Researcher: The target is a SnoaL-like domain-containing protein from Mycobacteriales.

Target sequence: MTVQHTRAGAEPELGSPEAVLPALIVCEQLIADSFARADANRRATVADLFLEDGWQRLGPELMEGRESIRAAMGARDSADRRTMHSVSDLRVTAMPSEVELHVSYNLTLYMLTGANPCVPQSLATVEDVFVSRERTWWLQSRQVSVLATAD

Starting minibinder: SSAAALAEALRAVYGDEGNEEAIQAFIKEAQELLEEYREKREKGIVKSLRDDQDVLAYALALPRRYFRRRR

Modelled complex:
């Protein structure tokens, strides 16, 4: 009996923990930094963490390029909008090369100026791709998929 | 090397002067943790991708033990 398990086109493999850890140390801090910038109402500066040709999708909204991210994210800042993002369950999903790291994580948003500040406003999953250029790690892409929102 | 890559990453994140001793202590503990994990993996004691994620999560938590504020 012969069982076929292989597919054309190899999928990226998760590298060994030893190969992944250095990149993950830096990239985990980039994730934390990005949401700290947003929660400080400095959302335009999140664009500084992306490559010039990087992109971000927030649900249905696609922002192509660092400057598109800067404009769209900056427009979301408001004195009446205070947020807290909580990141959990960070997992490495692929490391196709020593200069490219893929991760996924859960994201919980709280609206601190809302009627229910301790109740999640939304729940999402995020897929980030990081790329190292000249020994500096950058966000290549971020995809935020909203799973649920409060009314 | 693995040690050199870890040192570079730690300096990028915690790149405070005077942290070199803490960086080397982190590297030593992380390498020991990862070597023990590799040994268990080779013996078939741990076999799943979930275990790889668990050891990475433990290694990511180590910086709190080595990097002191204002020191």
């Amino acid at each position: 009996m012969t069982v076929q398990h292989t597919r054309a086109g190899a999928e990226p493999e998760l590298g060994s923990p030893e190969a992944v850890l250095p990149a993950l140390i830096v990239c985990e801090q980039l994730i934390a930094d990005s949401f700290a910038r947003a929660d400080a109402n400095r959302r335009a500066t999140v664009a500084d963490l992306f490559l010039e040709d990087g992109w971000q999708r927030l649900g249905p909204e696609l922002m192509e390029g660092r400057e598109s991210i800067r404009a769209a994210m900056g427009a979301r800042d408001s004195a009446d909008r205070r947020t807290m993002h909580s990141v959990s369950d960070l997992r490495v999903t692929a490391m196709p090369s020593e200069v490219e790291l893929h991760v996924s994580y859960n994201l919980t948003l709280y609206m601190l100026t809302g009627a229910n500040p301790c109740v999640p406003q939304s729940l999402a999953t995020v897929e980030d791709v990081f790329v190292s250029r000249e020994r500096t790690w950058w966000l290549q892409s971020r995809q935020v998929s909203v799973l649920a929102t409060a009314d | 090397s693995s040690a050199a890559a870890l040192a570079e990453a730690l300096r990028a994140v915690y790149g405070d002067e005077g942290n070199e001793e803490a960086i080397q202590a982190f590297i030593k503990e992380a390498q020991e943790l990862l070597e023990e994990y590799r040994e268990k993996r080779e013996k078939g004691i741990v076999k799943s991708l979930r275990d790889d994620q668990d050891v990475l999560a433990y290694a990511l938590a180590l910086p709190r033990r080595y990097f002191r504020r204002r020191r």

Modeller: All structures and binding outcomes here are computed predictions, not measurements.

Researcher: Binder Leu49, in helix 3, rests against Leu14 in a target loop. What does L49T do?

Modeller: It is predicted to stabilize the complex. The smaller, more polar Thr49 has no steady target contact, so the contacts don't explain the gain. This variant becomes the template, the best design so far, on which further substitutions are made.

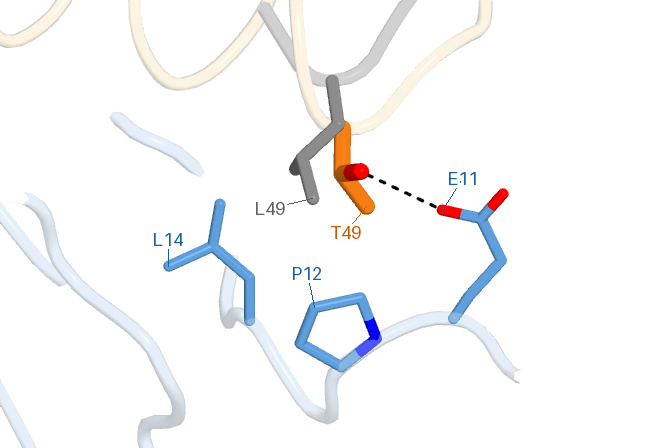
L49T near target Glu11, Pro12 and Leu14, with the old side chain gray, the new one orange and target residues blue. The close-ups each come from a single predicted structure, whose polar contacts are dashed; the text counts only contacts that most of the models share.

Researcher: Leu34, in binder helix 2, touches target Pro17 and Glu18. What about L34P?

Modeller: That is predicted to be strongly deleterious, and no reliable binding pose emerges. Proline lacks the backbone amide hydrogen that a helix uses for hydrogen bonding, so it probably distorts helix 2.

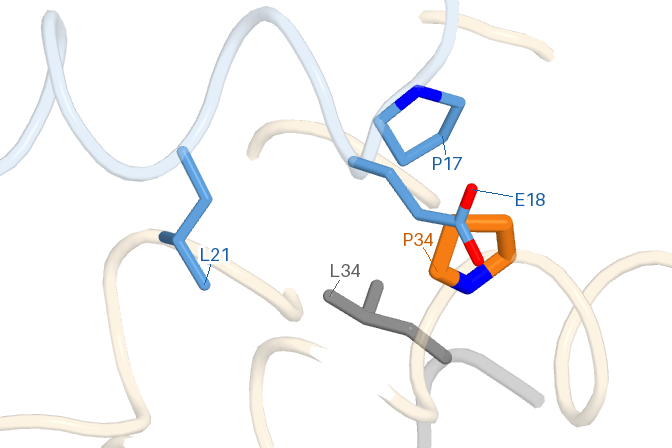
L34P laid onto the template's pose, near target Pro17, Glu18 and Leu21.

Researcher: In binder helix 3, Gln53 contacts target Arg91 and hydrogen-bonds to the backbone of target Val92, while Leu56 meets target Pro17, Val20, Leu21 and Leu24. How does Q53D with L56I fare?

Modeller: The pair is expected to reduce affinity sharply. The binder cannot be placed with confidence, and this variant alone cannot show which substitution is responsible.

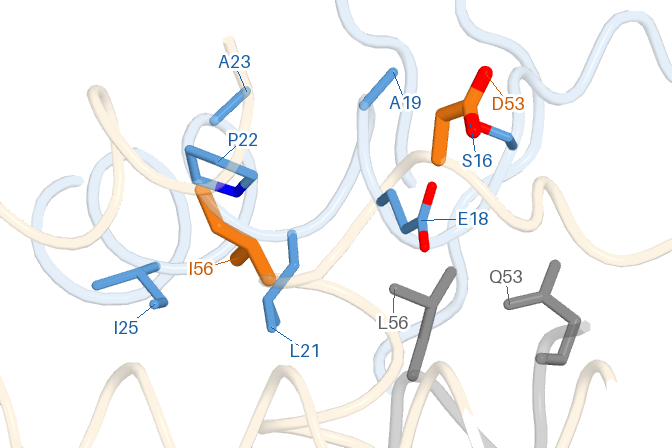
Q53D and L56I laid onto the template's pose, with target residues including Glu18, Leu21 and Ile25.

Researcher: And Q53D alone, replacing the glutamine that reaches target Arg91 and Val92?

Modeller: It is predicted to destabilize the complex greatly, again leaving the pose uncertain. Aspartate is shorter, charged and without an amide hydrogen to donate, so it may fail to keep the backbone hydrogen bond. A nearby target arginine doesn't guarantee that an acid will fit.

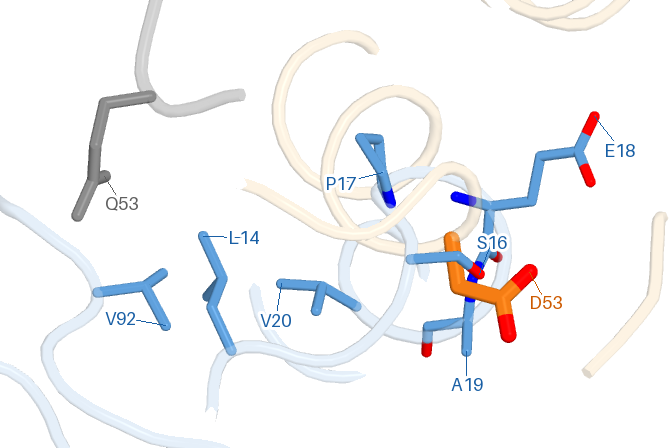
Q53D laid onto the template's pose, with target residues including Leu14, Val20 and Val92.

Researcher: What if binder Leu34, against target Pro17 and Glu18, takes the substitution L34M?

Modeller: Affinity is expected to fall. Met34 touches the same residues, so the contacts offer no clear cause, though a more flexible side chain may cost more to hold in place.

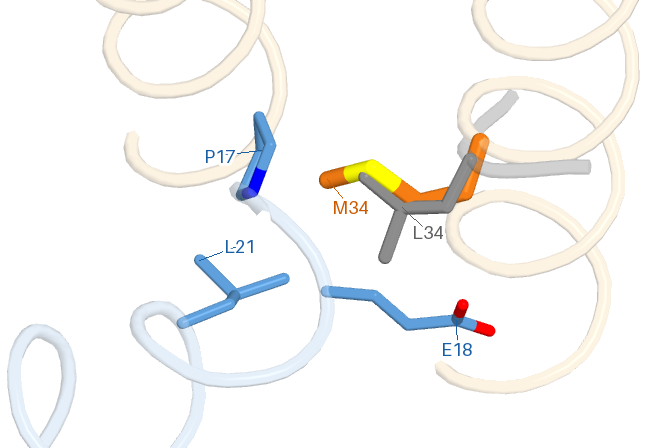
L34M beside target Pro17, Glu18 and Leu21.

Researcher: How about L56I alone, where the binder's leucine spans target Pro17, Val20, Leu21 and Leu24?

Modeller: It is predicted to be deleterious. Ile56 keeps target Pro17 and Val20 but loses Leu21 and Leu24. Binder Leu60 picks up target Leu21, while binder Asp52 leaves target Pro17. Isoleucine branches closer to the backbone, which probably limits its reach across this hydrophobic patch.

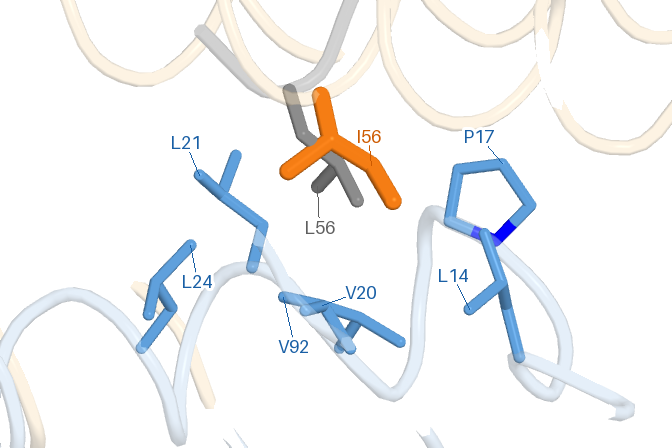
L56I among target Leu14, Pro17, Val20, Leu21, Leu24 and Val92.

Researcher: Ala5, in binder helix 1, sits on target Pro22. What happens when A5G accompanies L56I at that hydrophobic patch?

Modeller: Together they are predicted to destabilize the complex severely. Gly5 only grazes target Pro22, and the contact shifts seen with L56I recur, although binder Ser2 and Thr49 gain target Glu18 and Leu14, respectively. Since L56I alone is milder, glycine probably adds harm by removing a packing methyl group and loosening the helix.

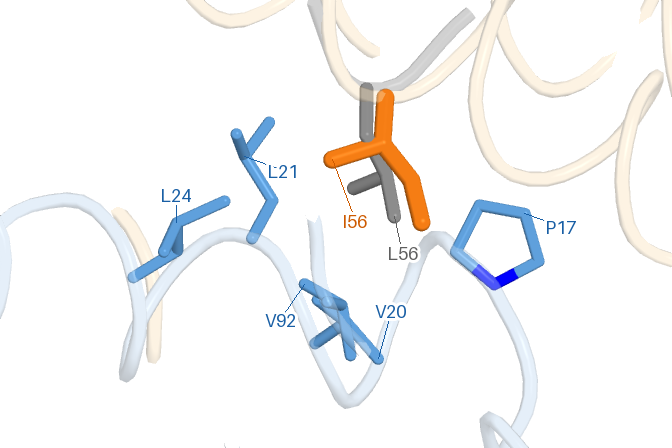
L56I in the paired variant, near target Pro17, Val20, Leu21, Leu24 and Val92.

Researcher: Binder Leu34 meets target Pro17 and Glu18, and binder Ala59 meets target Leu21. What of L34I with A59N?

Modeller: This variant is expected to reduce affinity greatly, and it has no dependable pose. Asparagine may crowd a polar group against target Leu21, and isoleucine may fit differently, but their effects aren't separated.

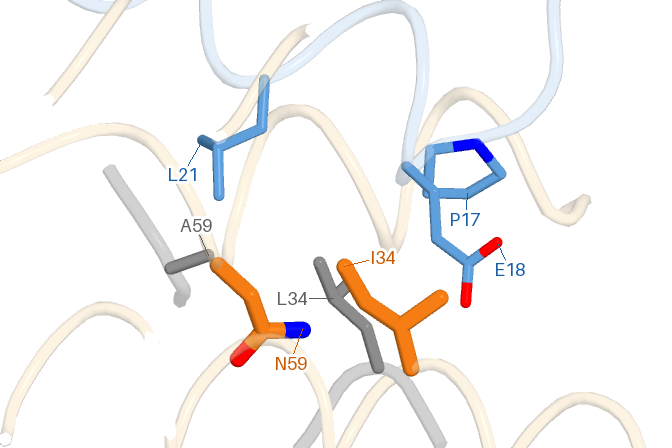
L34I and A59N laid onto the template's pose, near target Pro17, Glu18 and Leu21.

Researcher: Binder Tyr37 lies on target Pro17, and binder Gln53 engages target Arg91 and Val92. What do Y37F and Q53M do together?

Modeller: They are predicted to be highly deleterious, with the binding geometry unresolved. Methionine cannot reproduce the amide's hydrogen bonding, and phenylalanine lacks tyrosine's hydroxyl. Either loss could matter.

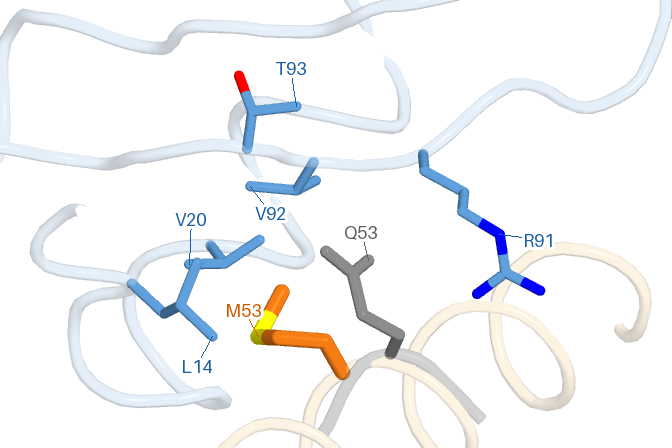
Q53M near target Leu14, Val20, Arg91, Val92 and Thr93.

Researcher: Leu60, in binder helix 3, contacts target Leu24, Ile25 and Glu28. What follows from L60N?

Modeller: A large reduction in affinity is expected, and no convincing pose remains. Asparagine is close to leucine in size, but burying its amide against these mostly hydrophobic residues probably strips away water without supplying enough replacement hydrogen bonds.

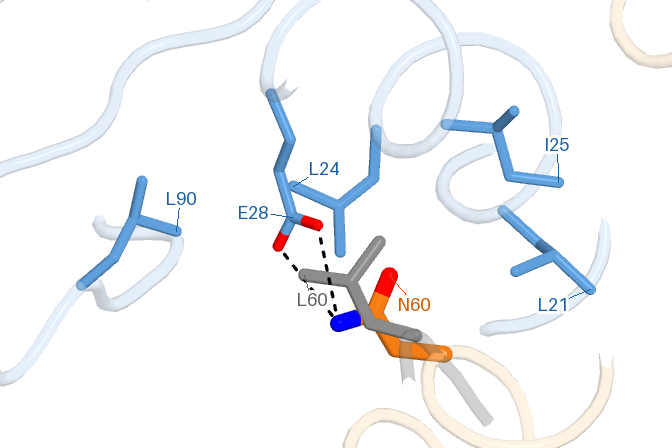
L60N near target Leu21, Leu24, Ile25, Glu28 and Leu90.

Researcher: And A5I, where the binder's alanine touches target Pro22?

Modeller: It is predicted to destabilize the complex markedly. Ile5 still touches that proline, but binder Ala9 loses target Ile25. The extra bulk may prop helix 1 away from the target. Taken with the glycine variant, this suggests a space sized for alanine.

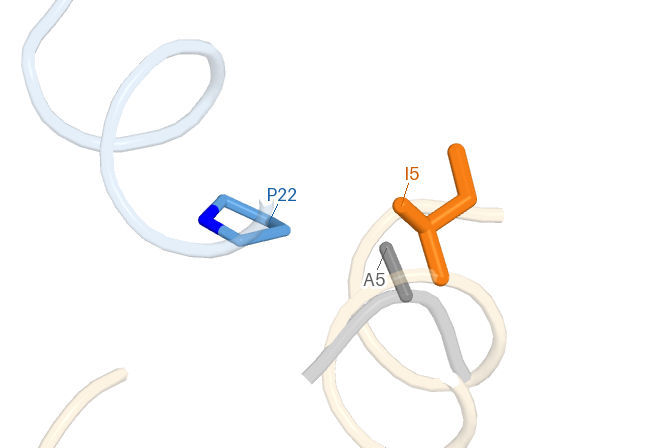
A5I beside target Pro22.

Researcher: Tyr37, in binder helix 2, leans on target Pro17. How does Y37E come out?

Modeller: It is predicted to be strongly deleterious. Glu37 makes no lasting target contact, and binder Leu60 loses target Glu28. Aromatic rings stack well on proline, and a charged, flexible glutamate probably cannot supply that flat surface.

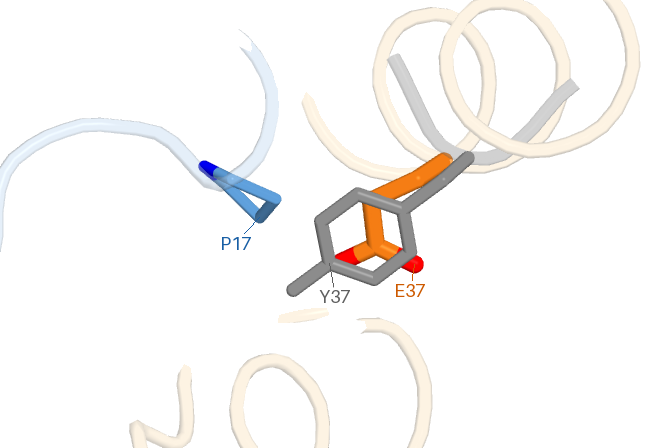
Y37E beside target Pro17.

Researcher: Leu10, in binder helix 1, touches target Ile25. What about L10K?

Modeller: Affinity is expected to drop steeply, and the binder's placement becomes uncertain. In the template, binder Ala9, Val13, Phe26 and Leu60 also surround target Ile25, so lysine probably brings a charge into a hydrophobic cluster.

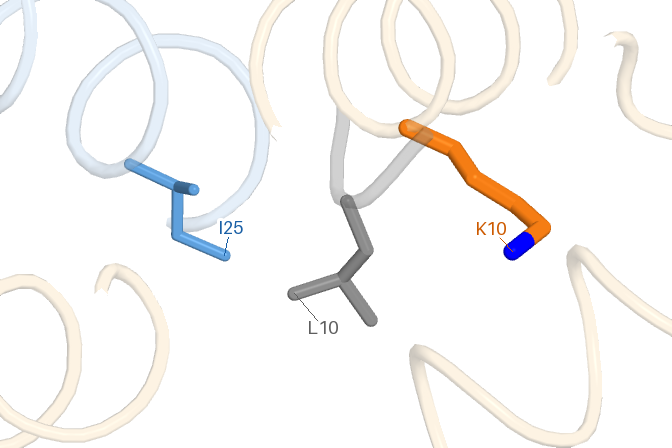
L10K beside target Ile25.

Researcher: Binder Asp52 touches target Pro17, and binder Gln53 reaches target Arg91 and the Val92 backbone. What is predicted for D52M with Q53N?

Modeller: The pair is expected to enhance affinity and becomes the template. Met52 spreads over target Leu14, Ser16, Pro17 and Val20. Asn53 nestles against target Arg91 and Val92, keeping the backbone hydrogen bond. Binder Ser2, Thr49 and Leu56 gain target Glu18, Leu14 and Val92, respectively, while binder Val55 loses target Pro17. Broader hydrophobic coverage with a preserved amide is a plausible reason, though neither substitution can be credited alone.

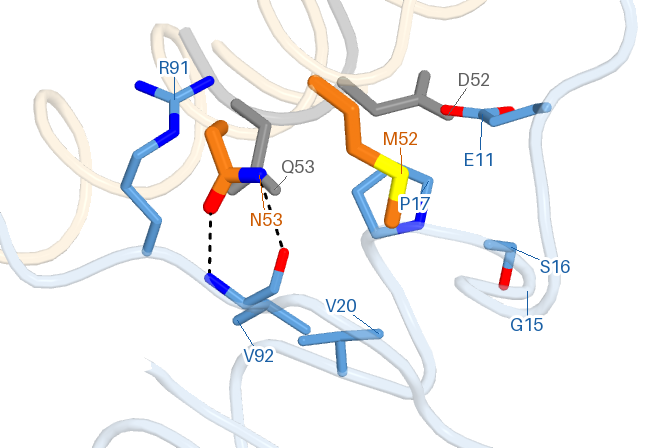
D52M and Q53N with target residues including Ser16, Pro17, Val20, Arg91 and Val92.

Researcher: In this template, binder Leu34 still meets target Pro17 and Glu18. What does L34Y do?

Modeller: It is predicted to destabilize the complex. Tyr34 keeps those contacts and adds target Leu21, but binder Met52 loses target Val20. The larger ring may gain its contact at the expense of neighbouring packing.

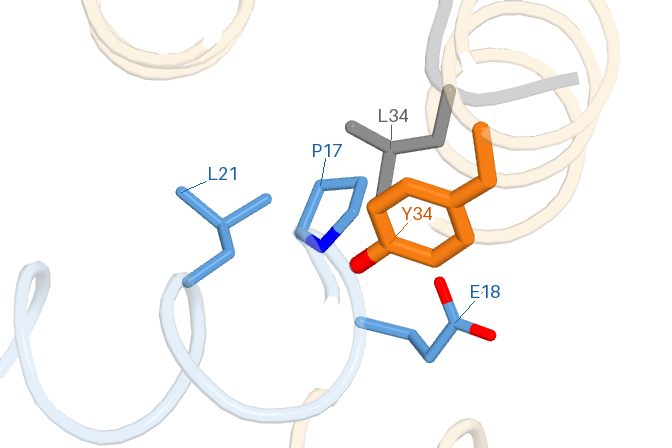
L34Y beside target Pro17, Glu18 and Leu21.

Researcher: Binder Arg38 forms a salt bridge with target Glu18. What is the effect of R38E?

Modeller: It is predicted to be about neutral, so the template stays. The bridge disappears, Glu38 only brushes target Pro17, and binder Leu60 loses target Leu21. The bridge may contribute little, as is common for charge pairs exposed to water.

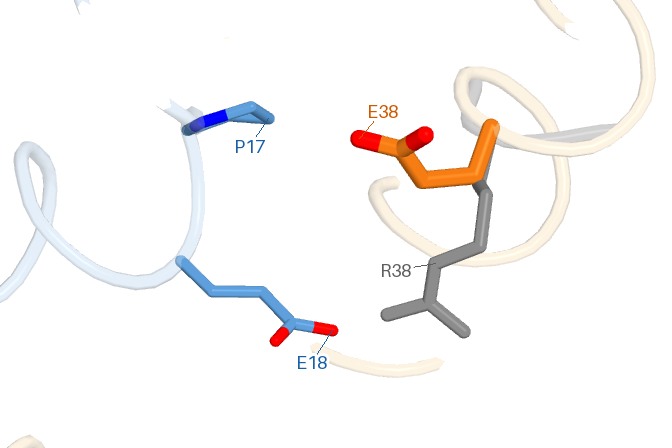
R38E near target Pro17 and Glu18.

Researcher: Binder Glu8 makes a salt bridge with target Arg135, and binder Leu34 contacts target Pro17 and Glu18. What about E8F with L34I?

Modeller: That combination is expected to reduce affinity. Phe8 lies against target Arg135 without the charge pairing, and Ile34 keeps leucine's partners. Target Leu21 gains binder Phe26 but loses binder Leu60, and binder Met52 loses target Ser16. The missing bridge or the altered packing could be responsible.

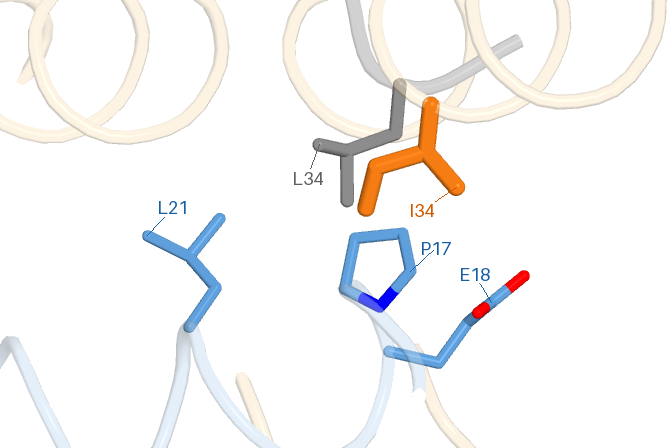
L34I beside target Pro17, Glu18 and Leu21.

Researcher: Pro63, in binder helix 3, has no consistent contact with the target. How does P63K fare?

Modeller: It is predicted to be beneficial and joins the template. Lys63 lies along target Ile25 and forms a salt bridge with target Glu28. Its hydrocarbon stem and charged tip seem to suit these neighbours, and removing proline may also steady the helix.

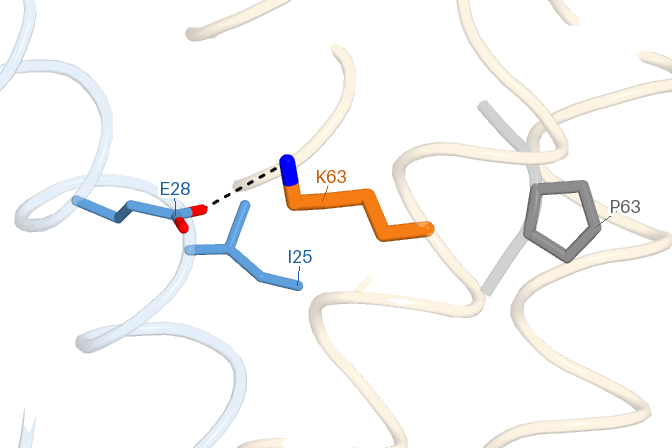
P63K near target Ile25 and Glu28, with the old binder laid onto the new pose.

Researcher: Binder Leu6 touches target Leu21 and Pro22, while binder Asn53 contacts target Arg91 and hydrogen-bonds to the Val92 backbone. What do L6M and N53L give?

Modeller: They are predicted to destabilize the complex greatly. Met6 keeps the same partners. Leu53 touches target Leu14 and Val92 but gives up Arg91 and the hydrogen bond, and binder Leu56 loses target Leu24 and Val92. Losing the amide would fit the other results at position 53, but methionine may contribute too.

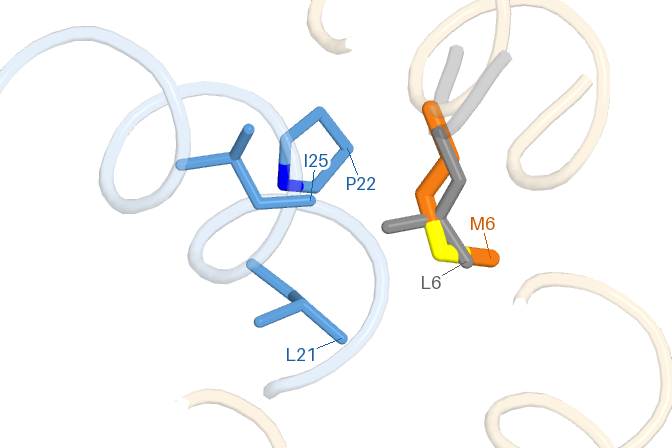
L6M near target Leu21, Pro22 and Ile25.

Researcher: Which design is best overall?

Modeller: The template carrying L49T, D52M, Q53N and P63K. Its interface is confidently modelled, and its substitutions together are expected to enhance affinity greatly over the start.

Final sequence: SSAAALAEALRAVYGDEGNEEAIQAFIKEAQELLEEYREKREKGIVKSTRDMNDVLAYALALKRRYFRRRR

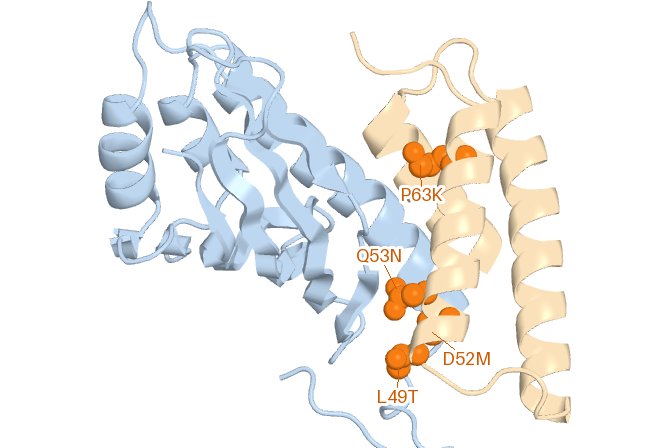
The whole final complex, with the target pale blue, the binder pale orange and side chains that differ from the start as orange spheres.

Researcher: What does this target want from a binder?

Modeller: The predictions favor closely fitted hydrophobic packing along the target helix from Pro17 to Ile25. On the binder, that means a small alanine at 5, leucines at 10, 34, 56 and 60, and tyrosine at 37. They also favor methionine at 52 together with an amide at 53 that hydrogen-bonds to the backbone of target Val92, and lysine at 63 opposite target Glu28. Threonine is preferred to leucine at binder position 49 for unclear reasons, while the salt bridge from 38 appears dispensable.

They argue against proline at binder position 34, charged or polar replacements at 10, 37 and 60, and aspartate at 53. Even hydrophobic substitutions are disfavored at 5, 34 and 56, where the predictions suggest that size and branching must match the target's surface.